Biochemist: How does a binder grip a site where a little exposed hydrocarbon lies among lysines and carboxylates, beside a strand offering backbone hydrogen bonds? That is the problem posed by this DUF3870 domain-containing protein from Clostridia.

The target: MKYTTNTTYIVGNSKSQQNNPITHVYGAFFIAFVIDNDTEEIIDVECNSILPLTNDFIKTIFIGKSIRYDFDHLKAEVEKRYLGSSQKAILVAFKDAQKKYTDVKSGKDIQL

The starting minibinder: GIEEKFTLKGEEIILEKFDENEYLAIFGPEKIGWNLFKEFLSRNGFSEKDLEIYEADTNVYFFFSPDLANIMRAFIKELKEKYPHDQ

The predicted pose of the binder on its target:
Amino acid sequence: MKYTTNTTYIVGNSKSQQNNPITHVYGAFFIAFVIDNDTEEIIDVECNSILPLTNDFIKTIFIGKSIRYDFDHLKAEVEKRYLGSSQKAILVAFKDAQKKYTDVKSGKDIQL
Amino acid sequence: GIEEKFTLKGEEIILEKFDENEYLAIFGPEKIGWNLFKEFLSRNGFSEKDLEIYEADTNVYFFFSPDLANIMRAFIKELKEKYPHDQ
């Protein structure tokens, strides 16, 4: 079994909008994270509808990092190494997942 | 890092310096502050077209140049004056 029962599955999303009526594009982007409940480290990661290469690559950035504490490290790596149009969408989706995770752990209601 | 933070009717409004040339604003999921900010932008001759907007489940995020950061600061100042008992 790849994941133990001591893990949590969190999805962060980011819906980008162009507010130009001629070129309006509404794109949905999301990243799923598998989190170790004890260490709070990301042990696996996958985003939607992107080349398998993209998912293999983002694993090199996110695996081993803390969902709770490592945004600044992740931001620096994403900005340096992920030179694609979804760069900001990745960072927003991480912040969304981080907020959901911290809310659940503090006993707050979450929106799935 | 966080430059400004204001809580309006239980929702946070955050202005954050994202990097040297870019700012990030964060508005809560009920969009109370976001809807007020859209109206403020309109009164000051700007629109949503001037913003790079990302809607998430937890918050609305948008990125903008330093020139627009002063507009966000003025908005937060107006909110503090209009809602003096909020934080």

Structural biologist: All structures here, and all verdicts on whether binding grows, fades or holds, are computed rather than measured. Each mutation is made in the incumbent, the best binder so far, and compared with it.

Biochemist: The first trial takes tyrosine 54 to glutamate. What does the tyrosine touch?

Structural biologist: From the binder's fourth strand, it rests against target Ser16, Lys88, Ala89 and Val92. Predicted affinity falls. Glutamate hydrogen-bonds to target Ser14 and Ser16 but leaves Lys88 and Ala89, so polar bonds seem a poor exchange for the ring's packing.

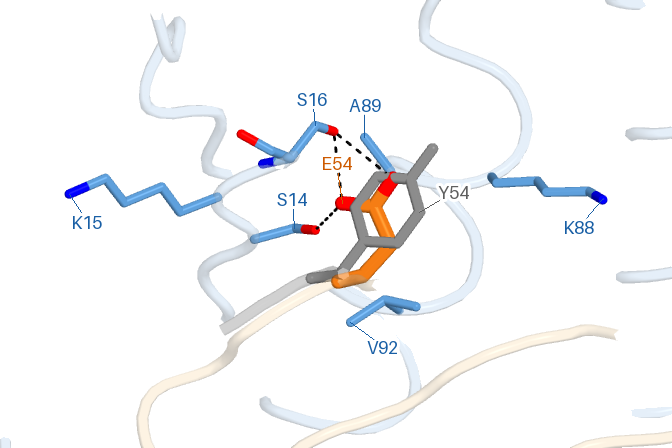
Tyrosine 54 (gray) to glutamate (orange), with target Ser14, Ser16, Lys88 and Val92 in blue. Only one of the repeated predictions is pictured each time, with dashes for its possible hydrogen bonds; the text follows the consensus of the predictions, so the two can differ.

Biochemist: And alanine 56 to histidine?

Structural biologist: This alanine, on the same strand, nestles against target Asp96. The mutant is expected to be a much weaker binder. Histidine meets target Asn13 instead, and binder Asp57 loses its backbone hydrogen bond to target Asp96. The ring probably cannot fit where the methyl does.

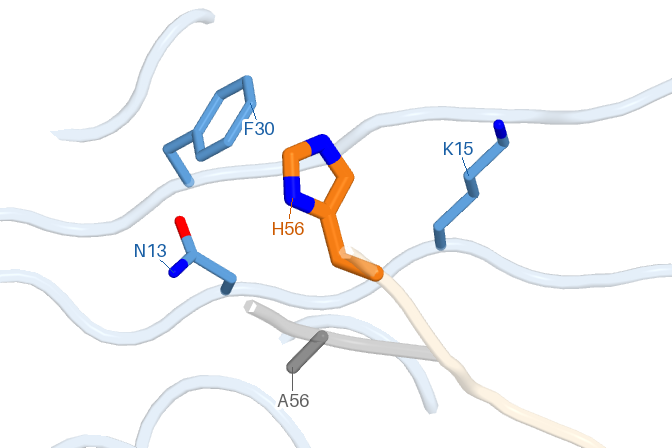
Alanine 56 to histidine, the old binder overlaid on the new pose, near target Asn13, Lys15 and Phe30.

Biochemist: What about glutamate 55 to leucine?

Structural biologist: Its backbone pairs with target Lys15, and its side chain hydrogen-bonds to Gln17. The mutation is predicted to be neutral. Leucine keeps only the backbone bond, apparently the part that matters.

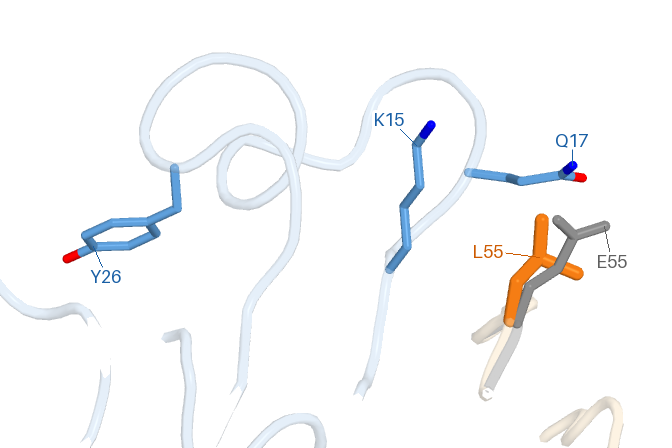
Glutamate 55 to leucine, beside target Lys15, Gln17 and Tyr26.

Biochemist: Phenylalanine 64 to isoleucine?

Structural biologist: That fifth-strand residue has no lasting contact with the target. Predicted affinity rises, making this the incumbent. Isoleucine makes no steady contact either, so the interface offers no explanation; the effect may lie within the binder's fold.

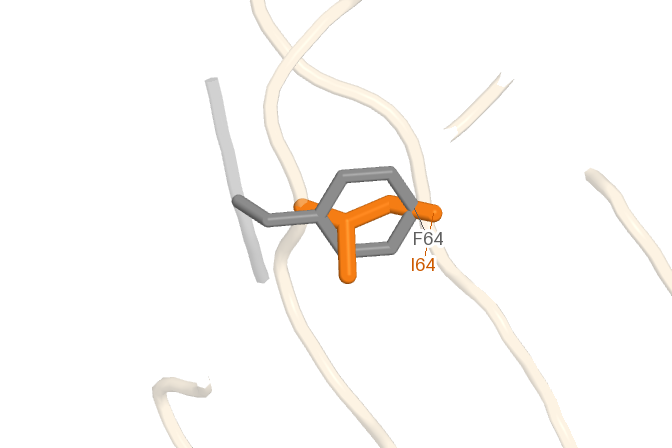
Phenylalanine 64 to isoleucine, with no target residue close enough to draw.

Biochemist: How does glutamate 55 to glutamine fare?

Structural biologist: In this incumbent, the glutamate holds target Lys15 through the backbone alone. Predicted affinity stays level. Glutamine preserves that bond, suggesting the charge is dispensable.

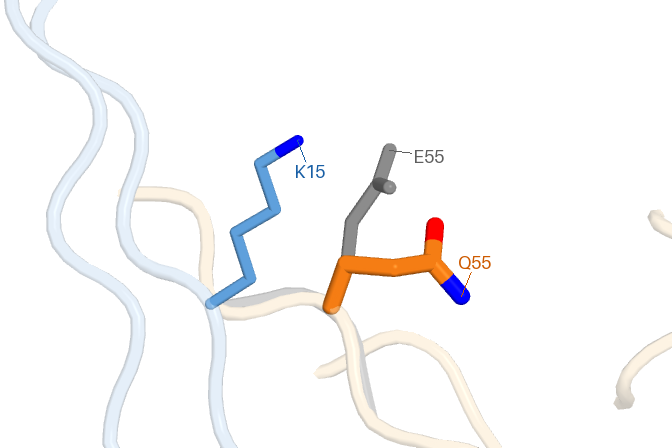
Glutamate 55 to glutamine, opposite target Lys15.

Biochemist: And isoleucine 53 to asparagine?

Structural biologist: The isoleucine, in the fourth strand, pairs backbone to backbone with target Gln17. The mutation is predicted to be deleterious. Asparagine loses that bond and only grazes target Lys15, Ser16 and Gln17. Beta-branched residues favor extended strands, so isoleucine may hold the backbone in position for pairing.

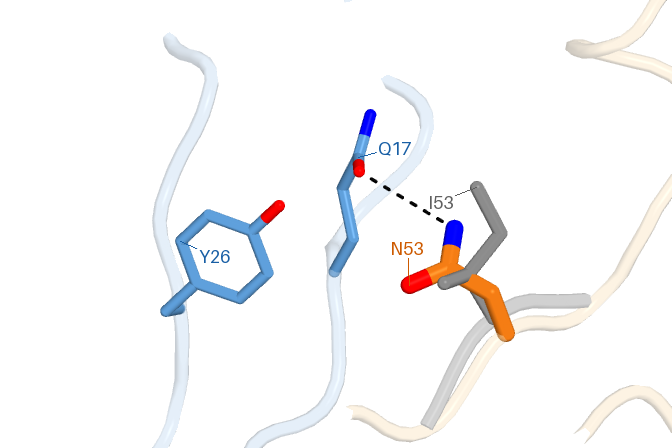
Isoleucine 53 to asparagine, near target Gln17 and Tyr26.

Biochemist: What of phenylalanine 18 to tyrosine?

Structural biologist: This second-strand residue leans on target Lys75 and Leu91, and its backbone hydrogen-bonds to Lys75. The two designs are comparable by the score. Tyrosine retains the lysine contacts but lets go of the leucine, seemingly at little cost.

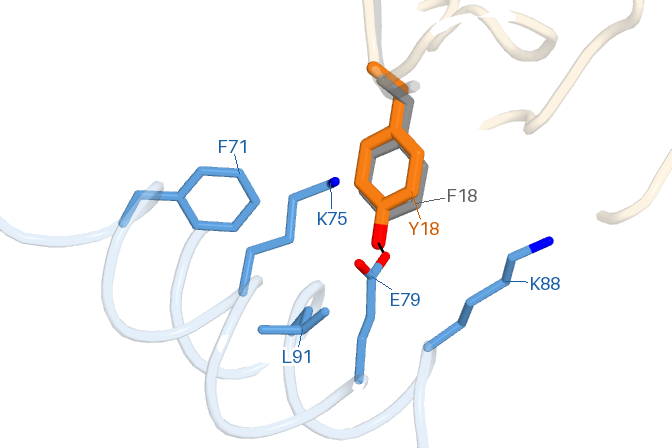
Phenylalanine 18 to tyrosine, among target Phe71, Lys75 and Leu91.

Biochemist: Glutamate 55 to methionine?

Structural biologist: The starting contact is again the backbone bond to target Lys15. Predicted affinity hardly moves. Methionine keeps that bond and adds nothing.

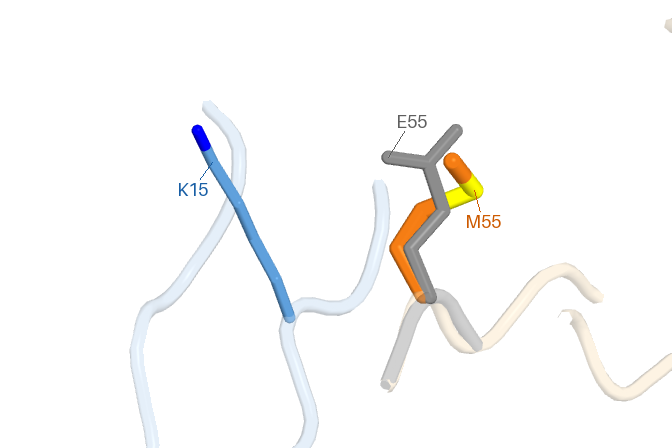
Glutamate 55 to methionine, opposite target Lys15.

Biochemist: What happens with asparagine 59 to glycine?

Structural biologist: The asparagine begins the fifth strand and just brushes target Lys99. The mutant is expected to be a stronger binder and becomes the incumbent. Glycine has no stable target contact. Elsewhere, binder Phe18 reaches target Phe71, and binder Glu22 switches its salt bridge from target Lys88 to Lys75. Those shifts also accompany the unfavorable asparagine at binder position 53, so a likelier reason is that glycine eases the turn out of the preceding loop.

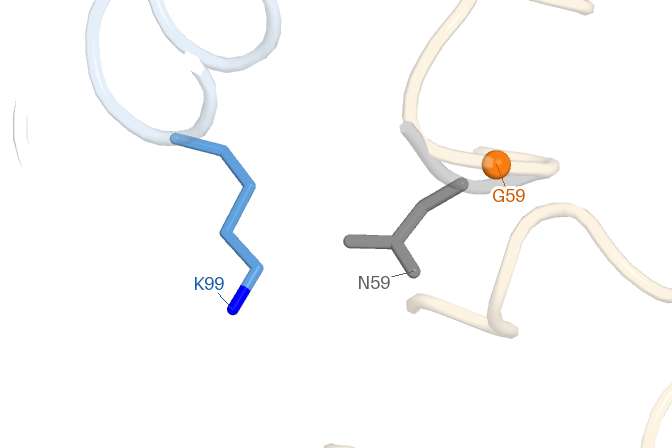
Asparagine 59 to glycine, near target Lys99.

Biochemist: And phenylalanine 62 to alanine?

Structural biologist: This fifth-strand ring has no regular partner on the target. The mutation is predicted to be beneficial and is carried forward. Alanine has no partner either, but binder Phe18 regains its contact with target Leu91 and its backbone bond to Lys75. Removing bulk may let the sheet settle differently, though the cause is uncertain.

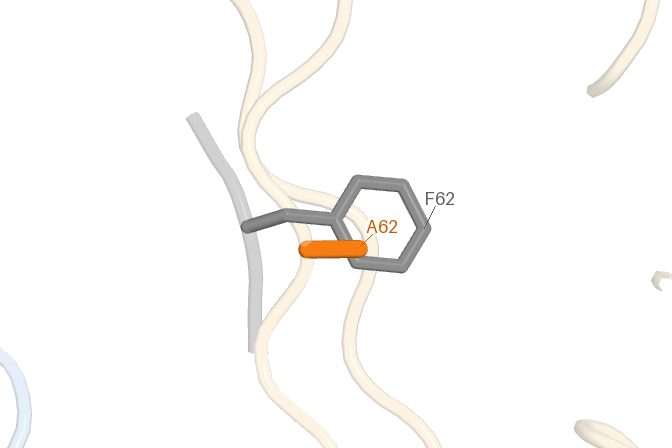
Phenylalanine 62 to alanine, with no target residue within drawing range.

Biochemist: Glutamate 30 to histidine?

Structural biologist: The glutamate hydrogen-bonds from a loop to target Gln111. Expected binding is about the same. Histidine drops that bond, which may be worth little in competition with water.

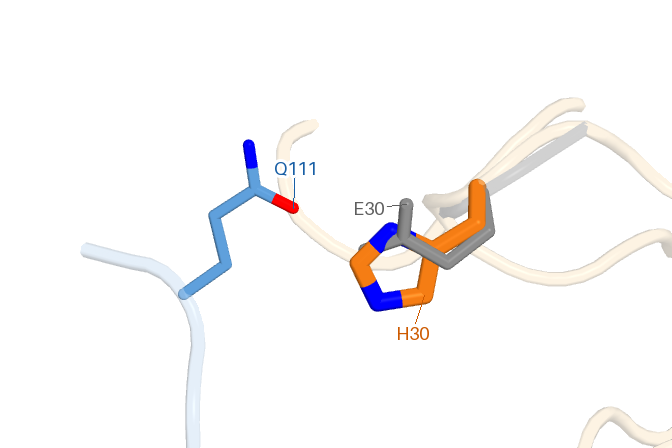
Glutamate 30 to histidine, near target Gln111.

Biochemist: How about alanine 56 to lysine?

Structural biologist: The methyl still sits against target Asp96. Predicted affinity falls sharply. Lysine touches target Asn13, Ser14, Val92 and Asp96, but forms no salt bridge. Binder Ile53 loses its backbone bond to target Gln17, and binder Tyr54 leaves target Ser16, as though the long chain pries the strands apart.

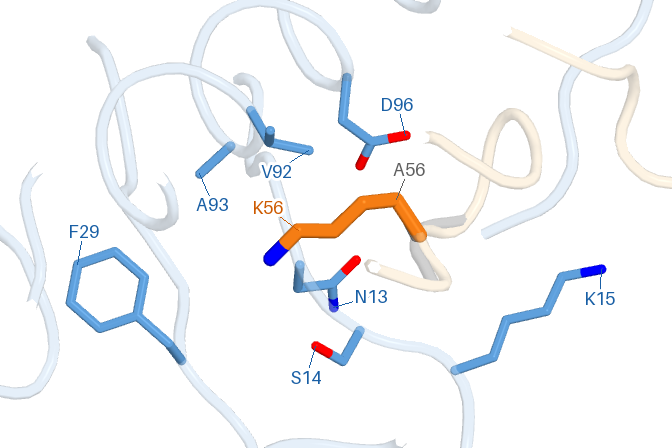
Alanine 56 to lysine, among target Asn13, Ser14, Val92 and Asp96.

Biochemist: Tyrosine 54 to phenylalanine?

Structural biologist: The tyrosine covers target Ser16, Lys88, Ala89 and Val92. This mutation is predicted to be neutral. Phenylalanine keeps those contacts and adds target Ser14. Taken with the glutamate trial, this suggests the ring matters and the hydroxyl is optional.

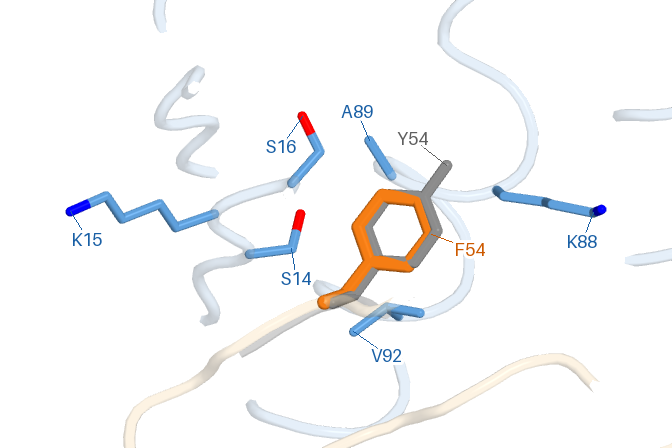
Tyrosine 54 to phenylalanine, with target Ser14, Ser16, Lys88, Ala89 and Val92.

Biochemist: And lysine 49 to asparagine?

Structural biologist: This loop lysine only skims target Asn19. Neither design is clearly superior by the score. Asparagine makes no persistent contact, but there is probably little to lose.

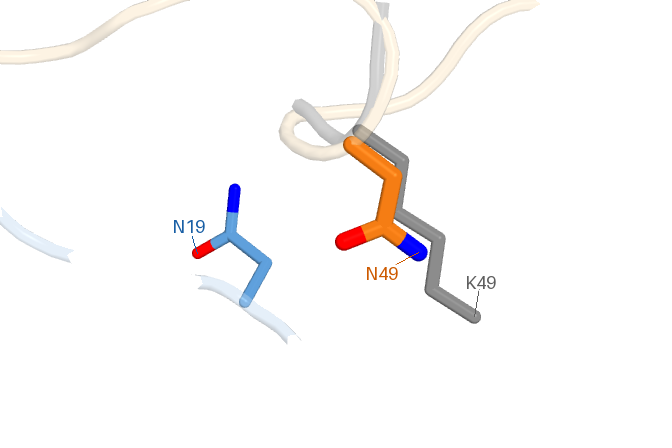
Lysine 49 to asparagine, near target Asn19.

Biochemist: What does tyrosine 61 to glycine do?

Structural biologist: The fifth-strand tyrosine lies across Val92 and Lys95 on a target helix. The mutant is far inferior by the score. Glycine loses both contacts, and binder Phe18 slips off target Leu91. The ring likely shields the valine and the lysine's hydrocarbon stem from water; glycine may also loosen the strand.

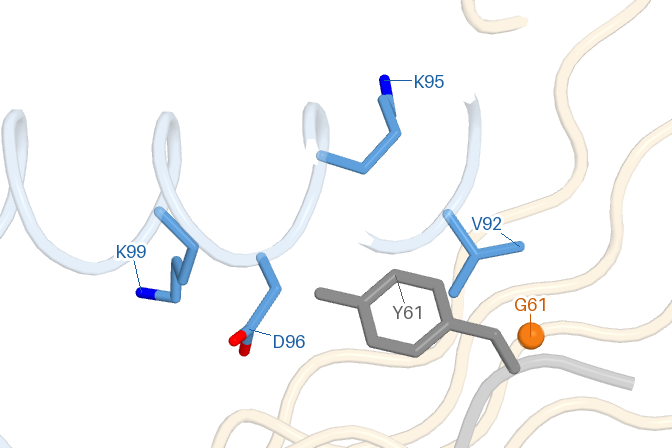
Tyrosine 61 to glycine, facing target Val92, Lys95, Asp96 and Lys99.

Biochemist: Glutamate 55 to glutamine, now in the present incumbent?

Structural biologist: Here the glutamate bonds to target Gln17 as well as the Lys15 backbone. Predicted affinity is essentially unchanged. Glutamine retains just the backbone bond, which again appears sufficient.

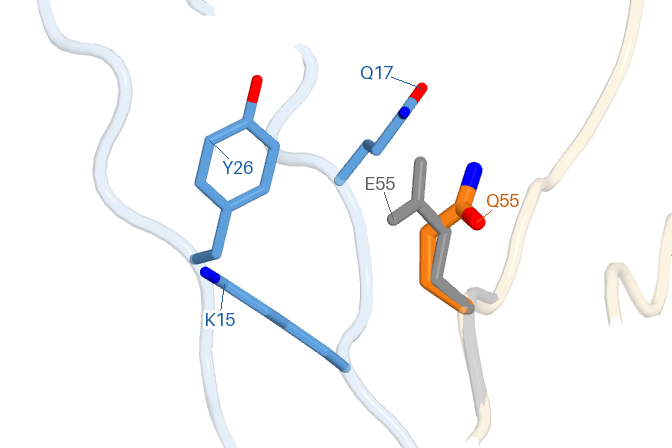
Glutamate 55 to glutamine, beside target Lys15, Gln17 and Tyr26.

Biochemist: And glutamate 55 to lysine?

Structural biologist: Starting from those same contacts, the charge reversal is predicted to be neutral. Lysine maintains the backbone pairing and lies along target Gln17, so this position seems indifferent to charge.

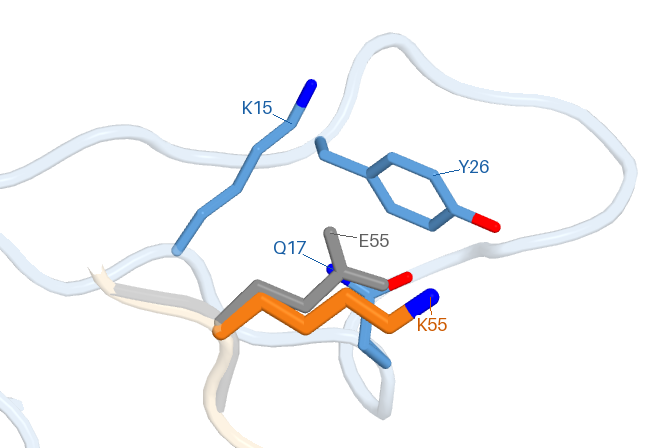
Glutamate 55 to lysine, beside target Lys15, Gln17 and Tyr26.

Biochemist: Leucine 24 to methionine?

Structural biologist: The leucine, in the third strand, presses on target Lys95. The mutant is expected to bind about as well. Methionine only glances off target Phe71 and Lys95, suggesting that close packing here contributes little.

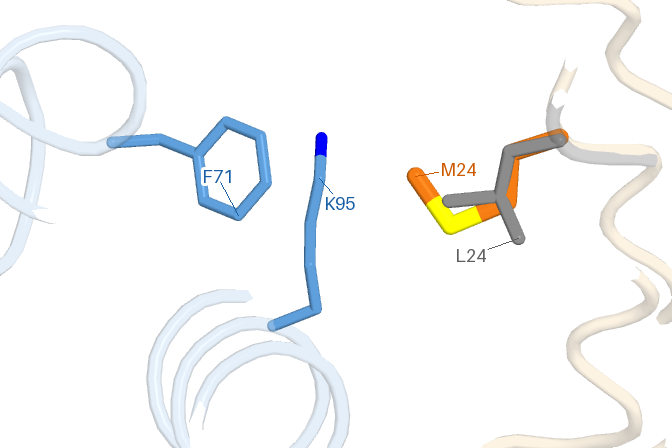
Leucine 24 to methionine, near target Phe71 and Lys95.

Biochemist: What about alanine 56 to tyrosine?

Structural biologist: The alanine abuts target Asp96, as before. Predicted affinity falls. Tyrosine contacts target Gly12, Asn13, Ser14, Val92, Ala93 and Asp96, and hydrogen-bonds to the Ala89 backbone. Yet binder Ile53 and Glu55 lose their bonds to target Gln17. The new contacts may partly repay the disturbed pairing, which would explain a smaller penalty than with histidine or lysine.

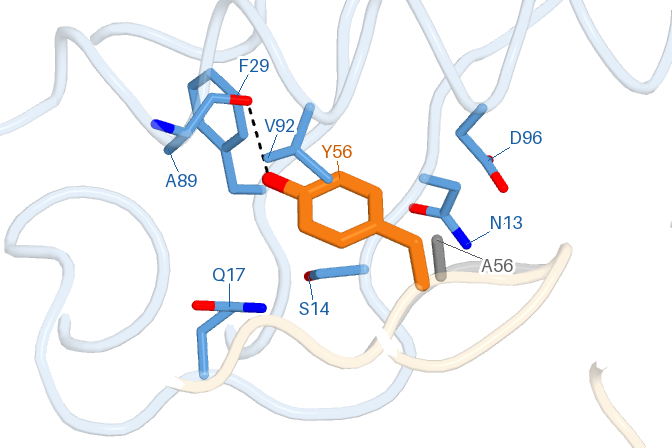
Alanine 56 to tyrosine, among target Asn13, Ser14, Gln17, Ala89, Val92 and Asp96.

Biochemist: Which design comes out best overall?

Structural biologist: The one combining phenylalanine 64 to isoleucine, asparagine 59 to glycine and phenylalanine 62 to alanine. It is expected to be a much stronger binder than the start, with a confidently modelled interface, although none of these new residues steadily touches the target.

Its sequence: GIEEKFTLKGEEIILEKFDENEYLAIFGPEKIGWNLFKEFLSRNGFSEKDLEIYEADTGVYAFISPDLANIMRAFIKELKEKYPHDQ

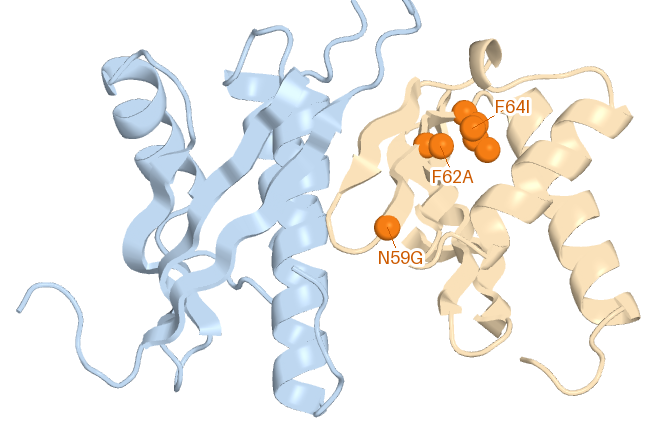
The final complex, target pale blue and binder pale orange, with side chains that differ from the start as orange spheres.

Biochemist: So what does this target want from a binder?

Structural biologist: The predictions favor a strand whose backbone, at binder positions 53 and 55, pairs with target Gln17 and Lys15. On the binder, position 53 prefers strand-forming isoleucine to asparagine, 55 accepts varied side chains, and 56 does best as a small alanine. Aromatic rings at 54 and 61 cover the patch around target Val92. Away from direct contact, the binder benefits from Gly59, Ala62 and Ile64.

The model also places binder Phe63 against target Val92, binder Glu22 and Glu52 against target Lys88, binder Asp57 against target Lys100, and binder Thr58 against target Asp96, though no trial tests these. The things to avoid, by these predictions, are bulk at binder position 56, loss of the ring at 54 or 61, and side-chain contacts gained at the expense of backbone pairing.